Side-chain changes in a nanobody against an acyl-CoA dehydrogenase

The target is an acyl-CoA dehydrogenase from Rhodospirillales, possibly just one domain of it. The site is a largely helical surface where leucine, alanine and aromatic side chains lie beside charged residues and aspartate-bearing loops.

Target sequence: MVGRSAVIRRQLTLAINAALGDETRYAAKLQAGGDFGAAKLAWAAIAEIRLALGSCASHDDDVYALHLGESLMDKRRDYLDLWDDPDGIGTSSFSRILDLVDSVT

Starting nanobody: QVQLVESGGGLVQAGGSLRLSCAASGSDGSIDVAGWYRQAPGKQREVVATSISPGHIKYADSVKGRFTISRDNDKNTVDLQMNNLKPEDTADYYCRAAFITSSSRLFSYWGQGTQVTVSS

Computed backbone of the complex, before any changes:
Amino acid sequence: MVGRSAVIRRQLTLAINAALGDETRYAAKLQAGGDFGAAKLAWAAIAEIRLALGSCASHDDDVYALHLGESLMDKRRDYLDLWDDPDGIGTSSFSRILDLVDSVT
Amino acid sequence: QVQLVESGGGLVQAGGSLRLSCAASGSDGSIDVAGWYRQAPGKQREVVATSISPGHIKYADSVKGRFTISRDNDKNTVDLQMNNLKPEDTADYYCRAAFITSSSRLFSYWGQGTQVTVSS
């Protein structure tokens, strides 16, 4: 039997995966346009988000979003310090996922 | 062991120019993202300019049109050309550079800083 926290986590995971699909397309568009430096940074952010998803996967459903949020905020800080711009390449990827996480916490 | 070393700071009269340079050593690859930051006495450190690629360069509003960031991947350097300097540009200037590994991890480093003083 699936509890309420498990349903919320499943819905969050689906939304995050959809958002990561969009971020991947954006990074690929930068690459195809020849902006290899920007594409590399965008892909690095996507990879860090996927690592955070994997490292948080073992948490109980009721605390999953909180732990994921903490991990992503730590990683976002490294990118924000480079830009001082929440919309900068890479930083915006973390912010988008964190908005989803915040919506269920 | 990556090290960033700044040079080119000093004392200059208002309206003058300086060129700061930051050289990276000990890295396996070229700088992926670079920036210049500054901290004036009693103020928080602020971003001055950042560069990911020729199409993704940003400047603080206070320096637009006067400062130019540039990179040379062959020399593994990032420079800041500062023109039409004003007393309010007086600060410690810091280089920051980030490197993305083959596993897509981002690591960043700070230089030790170089002092710029603009006299009126």
């Amino acid at each position: 039997m699936v509890g309420r926290s498990a349903v919320i986590r499943r819905q969050l995971t689906l939304a995050i995966n959809a958002a990561l699909g969009d971020e991947t397309r954006y990074a690929a568009k930068l690459q195809a346009g020849g902006d290899f430096g920007a594409a590399k940074l965008a892909w690095a952010a996507i990879a860090e988000i996927r690592l955070a998803l994997g490292s948080c996967a073992s948490h109980d459903d009721d605390v999953y979003a909180l732990h994921l949020g903490e991990s992503l905020m730590d990683k976002r800080r490294d990118y924000l310090d480079l830009w001082d711009d929440p919309d900068g390449i890479g930083t915006s990827s973390f912010s988008r996922i964190l908005d989803l996480v915040d919506s269920v916490t | 062991q990556v090290q960033l070393v700044e040079s080119g700071g000093g004392l200059v009269q208002a309206g003058g120019s300086l060129r700061l340079s930051c050289a990276a050593s000990g890295s396996d690859g070229s700088i992926d993202v670079a920036g210049w930051y500054r901290q004036a006495p009693g103020k928080q450190r602020e971003v001055v300019a950042t560069s990911i690629s020729p199409g993704h360069i940003k400047y603080a509003d206070s320096v637009k049109g006067r400062f130019t960031i540039s990179r040379d991947n062959d020399k593994n350097t990032v420079d800041l050309q500062m023109n039409n300097l004003k007393p309010e540009d007086t600060a410690d200037y810091y280089c920051r550079a980030a490197f993305i590994t083959s596993s897509s991890r981002l690591f960043s480093y700070w230089g030790q800083g170089t002092q710029v003083t603009v006299s009126s």

All structures and binding effects here are predicted, not measured.

The starting nanobody, our first lead, sets V33, I52, I100 and L106 against a hydrophobic patch that includes target L41, L82 and W83. Its S53 and H56 hydrogen-bond to target D35, while its D32 and K58 form salt bridges with target K40 and D85. Every change is made in the nanobody, on the current lead.

The first candidate, I52->V + I100->R, has a strongly negative predicted effect. No reliable pose emerges. Both isoleucines contact target L41 in the lead, so trimming one and charging the other may disrupt that packing, though their shares cannot be separated.

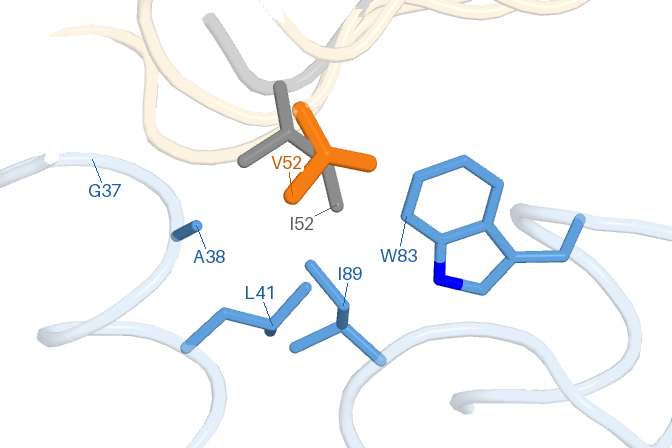
I52->V overlaid on the earlier pose, old side chain gray and new orange, with target A38, L41, W83 and I89 in blue. Throughout, dashed lines are the polar contacts of just the one model drawn; a bond that most other predictions lack is treated as absent in the text.

For V33->M + I52->M, the predicted effect is negative. The methionines keep the old contacts and add target W83 and G37, respectively. However, nanobody S53 and Y37 lose hydrogen bonds to target D35 and the L82 backbone, suggesting that the longer chains shift the fit.

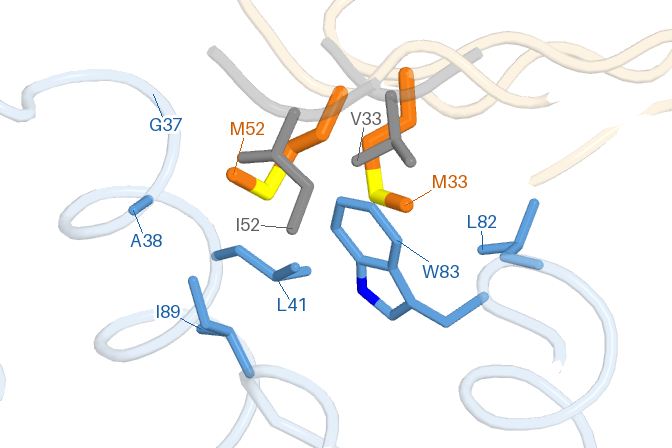
V33->M and I52->M near target G37, L41, L82 and W83.

S53->K + I100->R comes out strongly negative in the prediction. The complex cannot be modelled with confidence. Lysine replaces a compact partner for target D35, and arginine again replaces a hydrophobic contact, making it a recurring but unproven suspect.

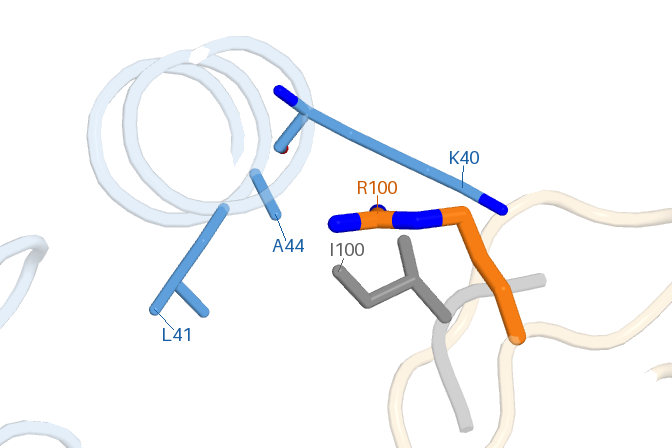
I100->R overlaid on the earlier pose beside target K40, L41 and A44.

With T50->Y + G55->R, the predicted effect is positive, and this becomes the current lead. In CDR2, tyrosine keeps threonine's contact with target W83 and reaches D85, adding packing and a hydrogen bond. The arginine only grazes target G33 and D35, so tyrosine seems the likelier contributor, although neither is tested alone.

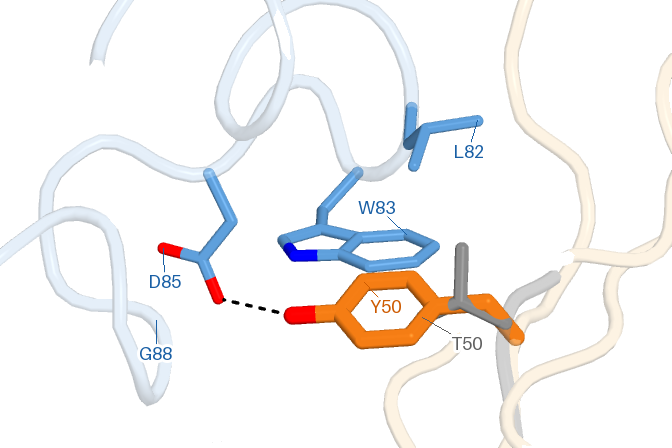
T50->Y beside target L82, W83 and D85.

Y50->M + L106->F gives a strongly negative predicted effect. Methionine lies against target L82 and W83 but gives up the D85 contact and hydrogen bond. In CDR3, phenylalanine retains leucine's partners, target Y79 and L82. The lost bond or the added bulk could be responsible.

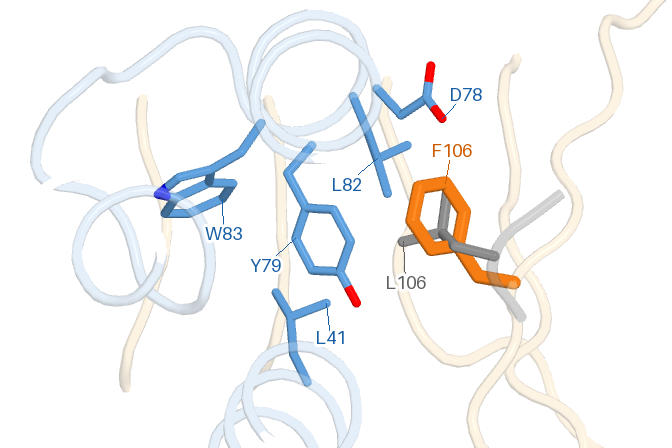
L106->F among target L41, Y79, L82 and W83.

The predicted effect of V33->F + L106->M is negative. The CDR1 phenylalanine adds target K40, and methionine keeps target Y79 and L82. Meanwhile nanobody Y50, I52 and I100 lose packing against target D85, I89 and L41, respectively, as though the new side chains displace their neighbours.

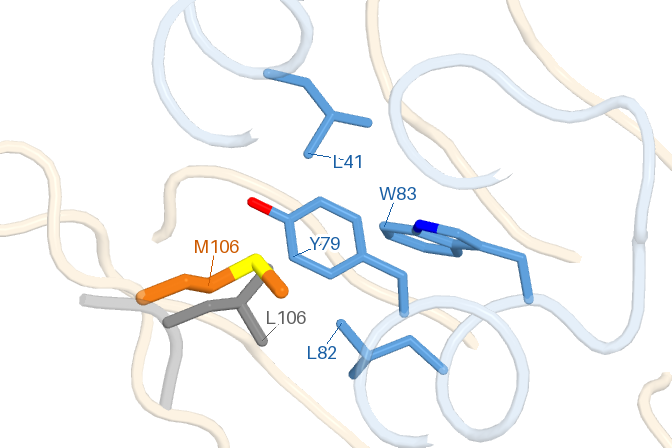
L106->M beside target Y79 and L82.

For V33->S + H56->Y, the prediction is strongly negative. There is no dependable pose to inspect. Serine probably covers target L41 and W83 less well than valine, and tyrosine may not fit where histidine bonds to target D35 and touches A38 and I89.

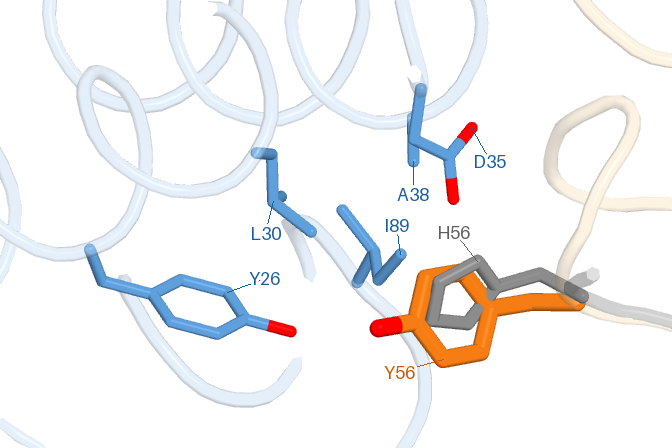
H56->Y overlaid on the earlier pose near target D35, A38 and I89.

R96->K has an essentially neutral predicted effect and is not kept. Like arginine, this CDR3 lysine hydrogen-bonds to the backbone of target D81 and rests on L82, and it also touches W83. Either long, positive donor appears to serve.

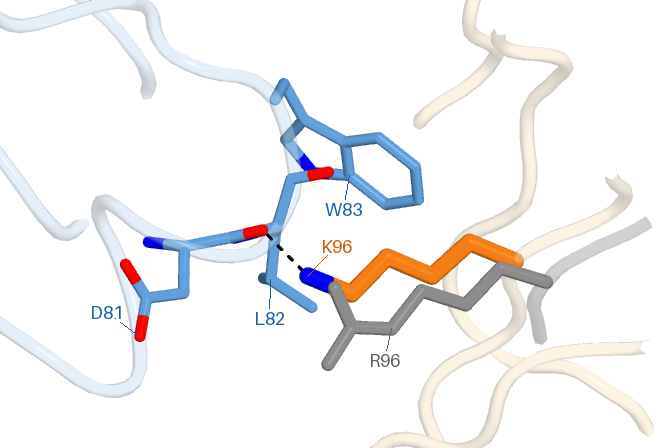
R96->K beside target D81, L82 and W83.

The candidate S53->A + L106->Y has a strongly negative predicted effect. Its placement on the target is uncertain. Alanine lacks the hydroxyl that bonds to target D35, while tyrosine may be too large or polar for leucine's place against target Y79 and L82.

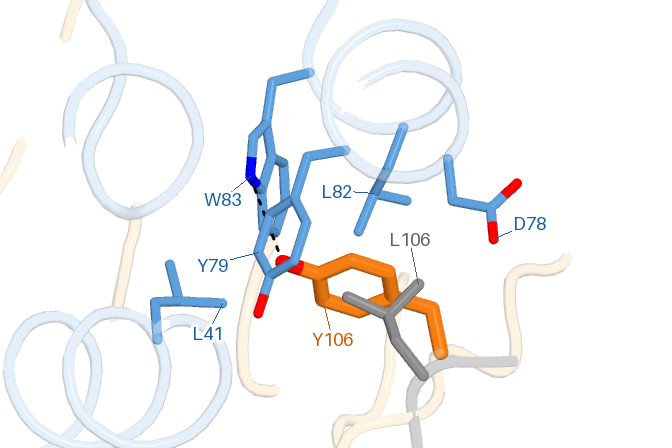
L106->Y with target D78, Y79 and L82.

With I52->W + H56->Y, the predicted effect is strongly negative. No convincing pose results. The original residues both lie against target A38 and I89, so enlarging them together plausibly overcrowds this part of CDR2.

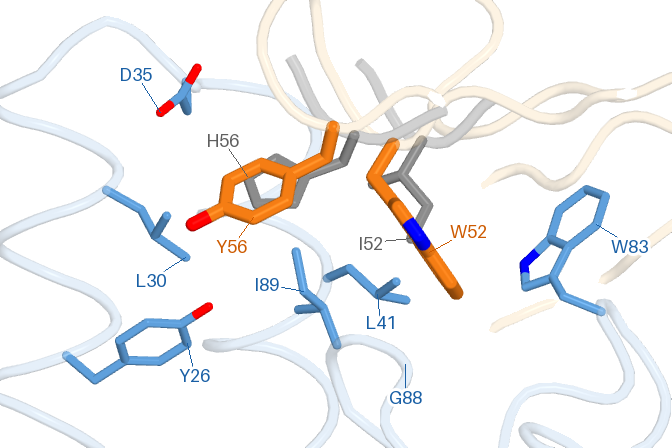
I52->W and H56->Y with target D35, L41, W83 and I89.

R105->Q is roughly neutral in the prediction, and the current lead stands. Glutamine gives up a salt bridge with target E48 but also removes a positive charge near target K75. The two effects may cancel, or this CDR3 position may simply contribute little.

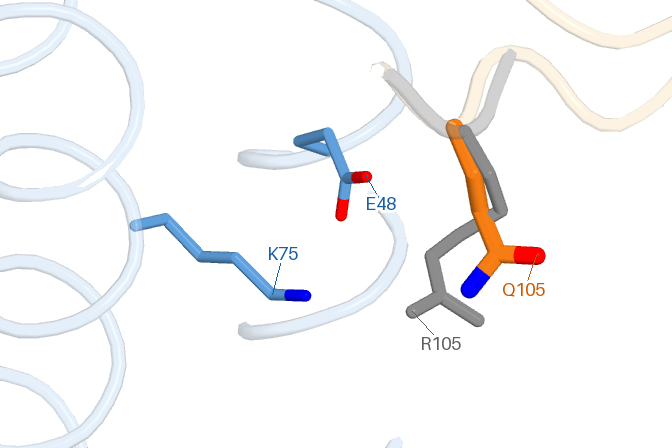
R105->Q near target E48 and K75.

Y50->F + I100->D produces a strongly negative predicted effect. Without a trustworthy pose, only the chemistry offers clues. Phenylalanine cannot make tyrosine's hydrogen bond to target D85, and aspartate puts a charge where isoleucine meets target K40, L41 and A44, probably a costly place to shed water.

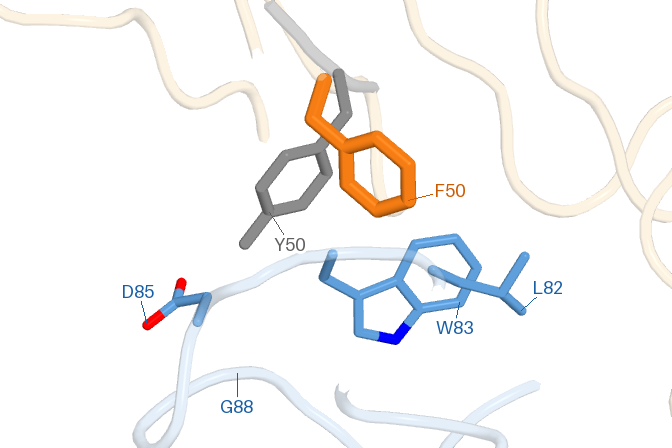
Y50->F overlaid on the earlier pose beside target W83 and D85.

S104->W has a positive predicted effect and joins the current lead. Serine touches only target A44, whereas the indole spreads across W43, A44 and A47. This single CDR3 change earns the credit, most likely by covering more of the helix's nonpolar face.

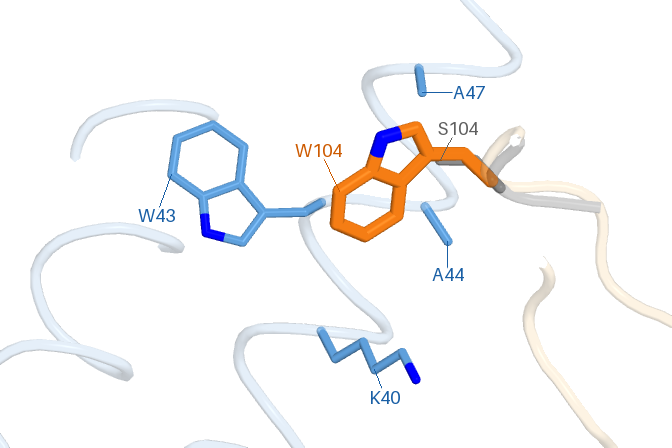
S104->W against target W43, A44 and A47.

The predicted effect of I52->N + S53->G is negative. Isoleucine's packing against target A38, L41 and I89 gives way to glancing contacts, and glycine loses the hydrogen bond to target D35. Either loss could weaken the modelled hold of CDR2.

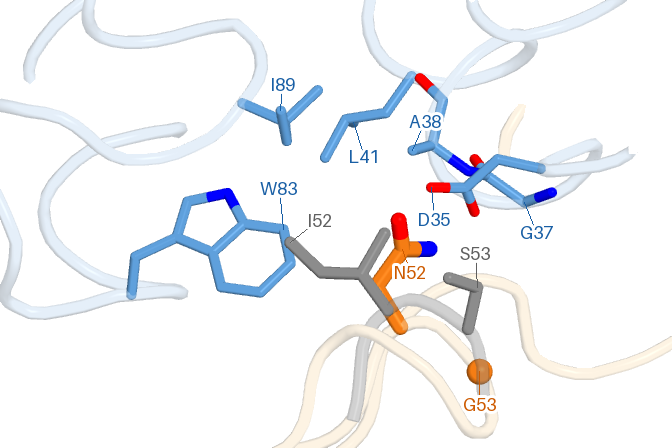
I52->N and S53->G near target D35, A38, L41 and I89.

For L106->T, the predicted effect is strongly negative. Threonine only brushes target Y79 and L82, where leucine sits firmly, and nanobody A98 also loses contact with target L82. This spot appears to need more hydrocarbon than a short, polar side chain supplies.

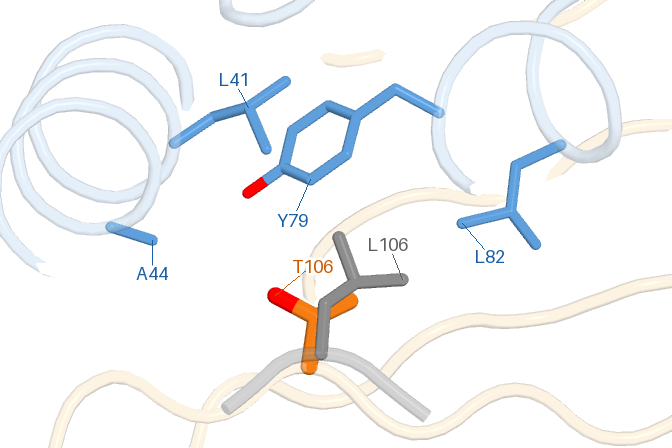
L106->T among target L41, A44, Y79 and L82.

I52->V + L106->I is positive in the prediction, and both changes pass into the current lead. Valine keeps target A38 and L41 but loses I89, while isoleucine retains target Y79 and L82. These contacts do not explain the gain. Valine's acceptance here does point toward I100->R as the first candidate's problem.

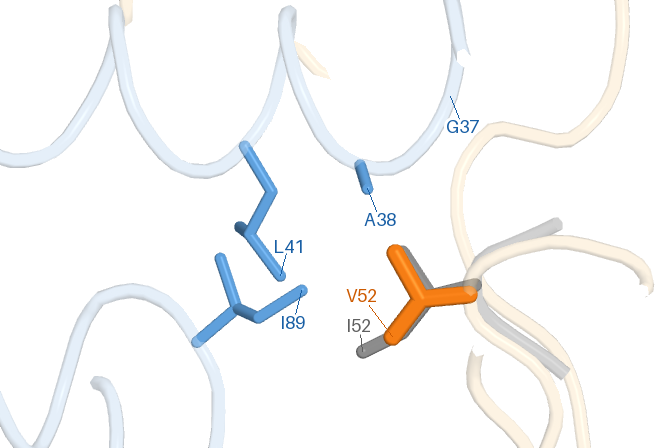
I52->V beside target A38, L41 and I89.

With R105->K + S108->Y, the predicted effect is negative. Lysine loses a faint contact with target E48, while tyrosine settles against target L82, which serine only skims. Nanobody Y37 also gains a hydrogen bond to the target D81 backbone, so the contacts leave the decline unexplained.

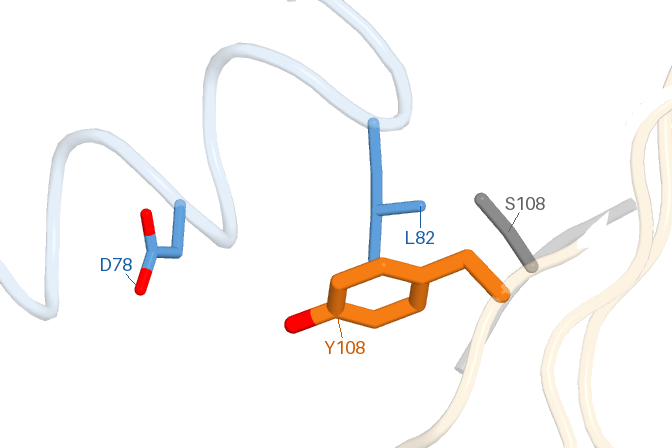
S108->Y near target D78 and L82.

W104->Y has a negative predicted effect. Tyrosine still reaches target W43, A44 and A47, but nanobody I100 loses its contact with A44. The smaller, more polar ring probably covers this helix less well than the indole.

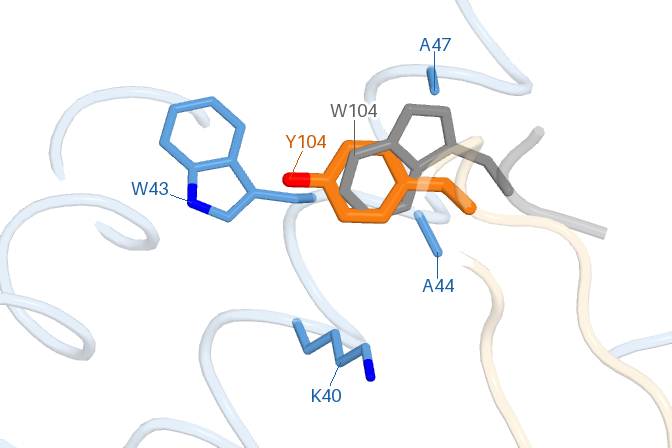
W104->Y against target W43, A44 and A47.

The best design overall carries T50->Y + I52->V + G55->R + S104->W + L106->I. Relative to the start, the predicted effect is strongly positive, and the interface is modelled with confidence.

Final nanobody: QVQLVESGGGLVQAGGSLRLSCAASGSDGSIDVAGWYRQAPGKQREVVAYSVSPRHIKYADSVKGRFTISRDNDKNTVDLQMNNLKPEDTADYYCRAAFITSSWRIFSYWGQGTQVTVSS

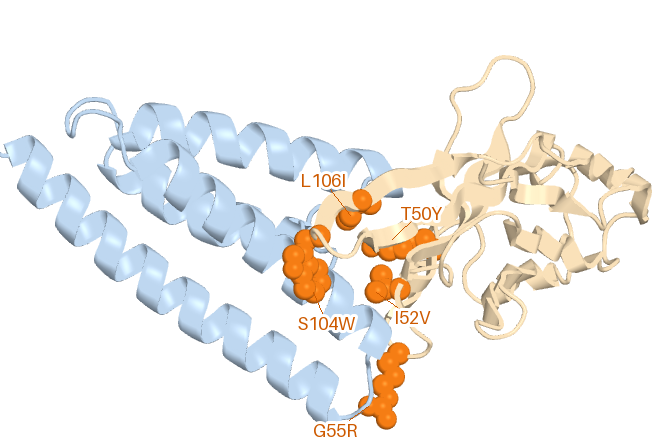
The final complex, with the target pale blue, the nanobody pale orange and side chains that differ from the start as orange spheres.

The predictions favor a binder that covers the target's hydrophobic patch with closely fitted side chains. That means nanobody I100 against target K40, L41 and A44, isoleucine or leucine at 106 against target Y79 and L82, and compact branched residues at 33 and 52. Large rings suit two places: tryptophan at 104 over target W43, A44 and A47, and probably tyrosine at 50 across target W83 and D85.

Around that core, the favored designs keep their polar partners. Nanobody S53 and H56 meet target D35, nanobody D32 and K58 pair with target K40 and D85, and nanobody Y37 and R96 bond to the target backbone around D81 and L82, with lysine also tolerated at 96.

The predictions argue most directly against threonine at 106 and tyrosine in place of W104. Paired changes also caution against charge at 100, rings at 106, tyrosine at 56, bulky or polar residues at 33 and 52, and removing the hydroxyls at 50 and 53.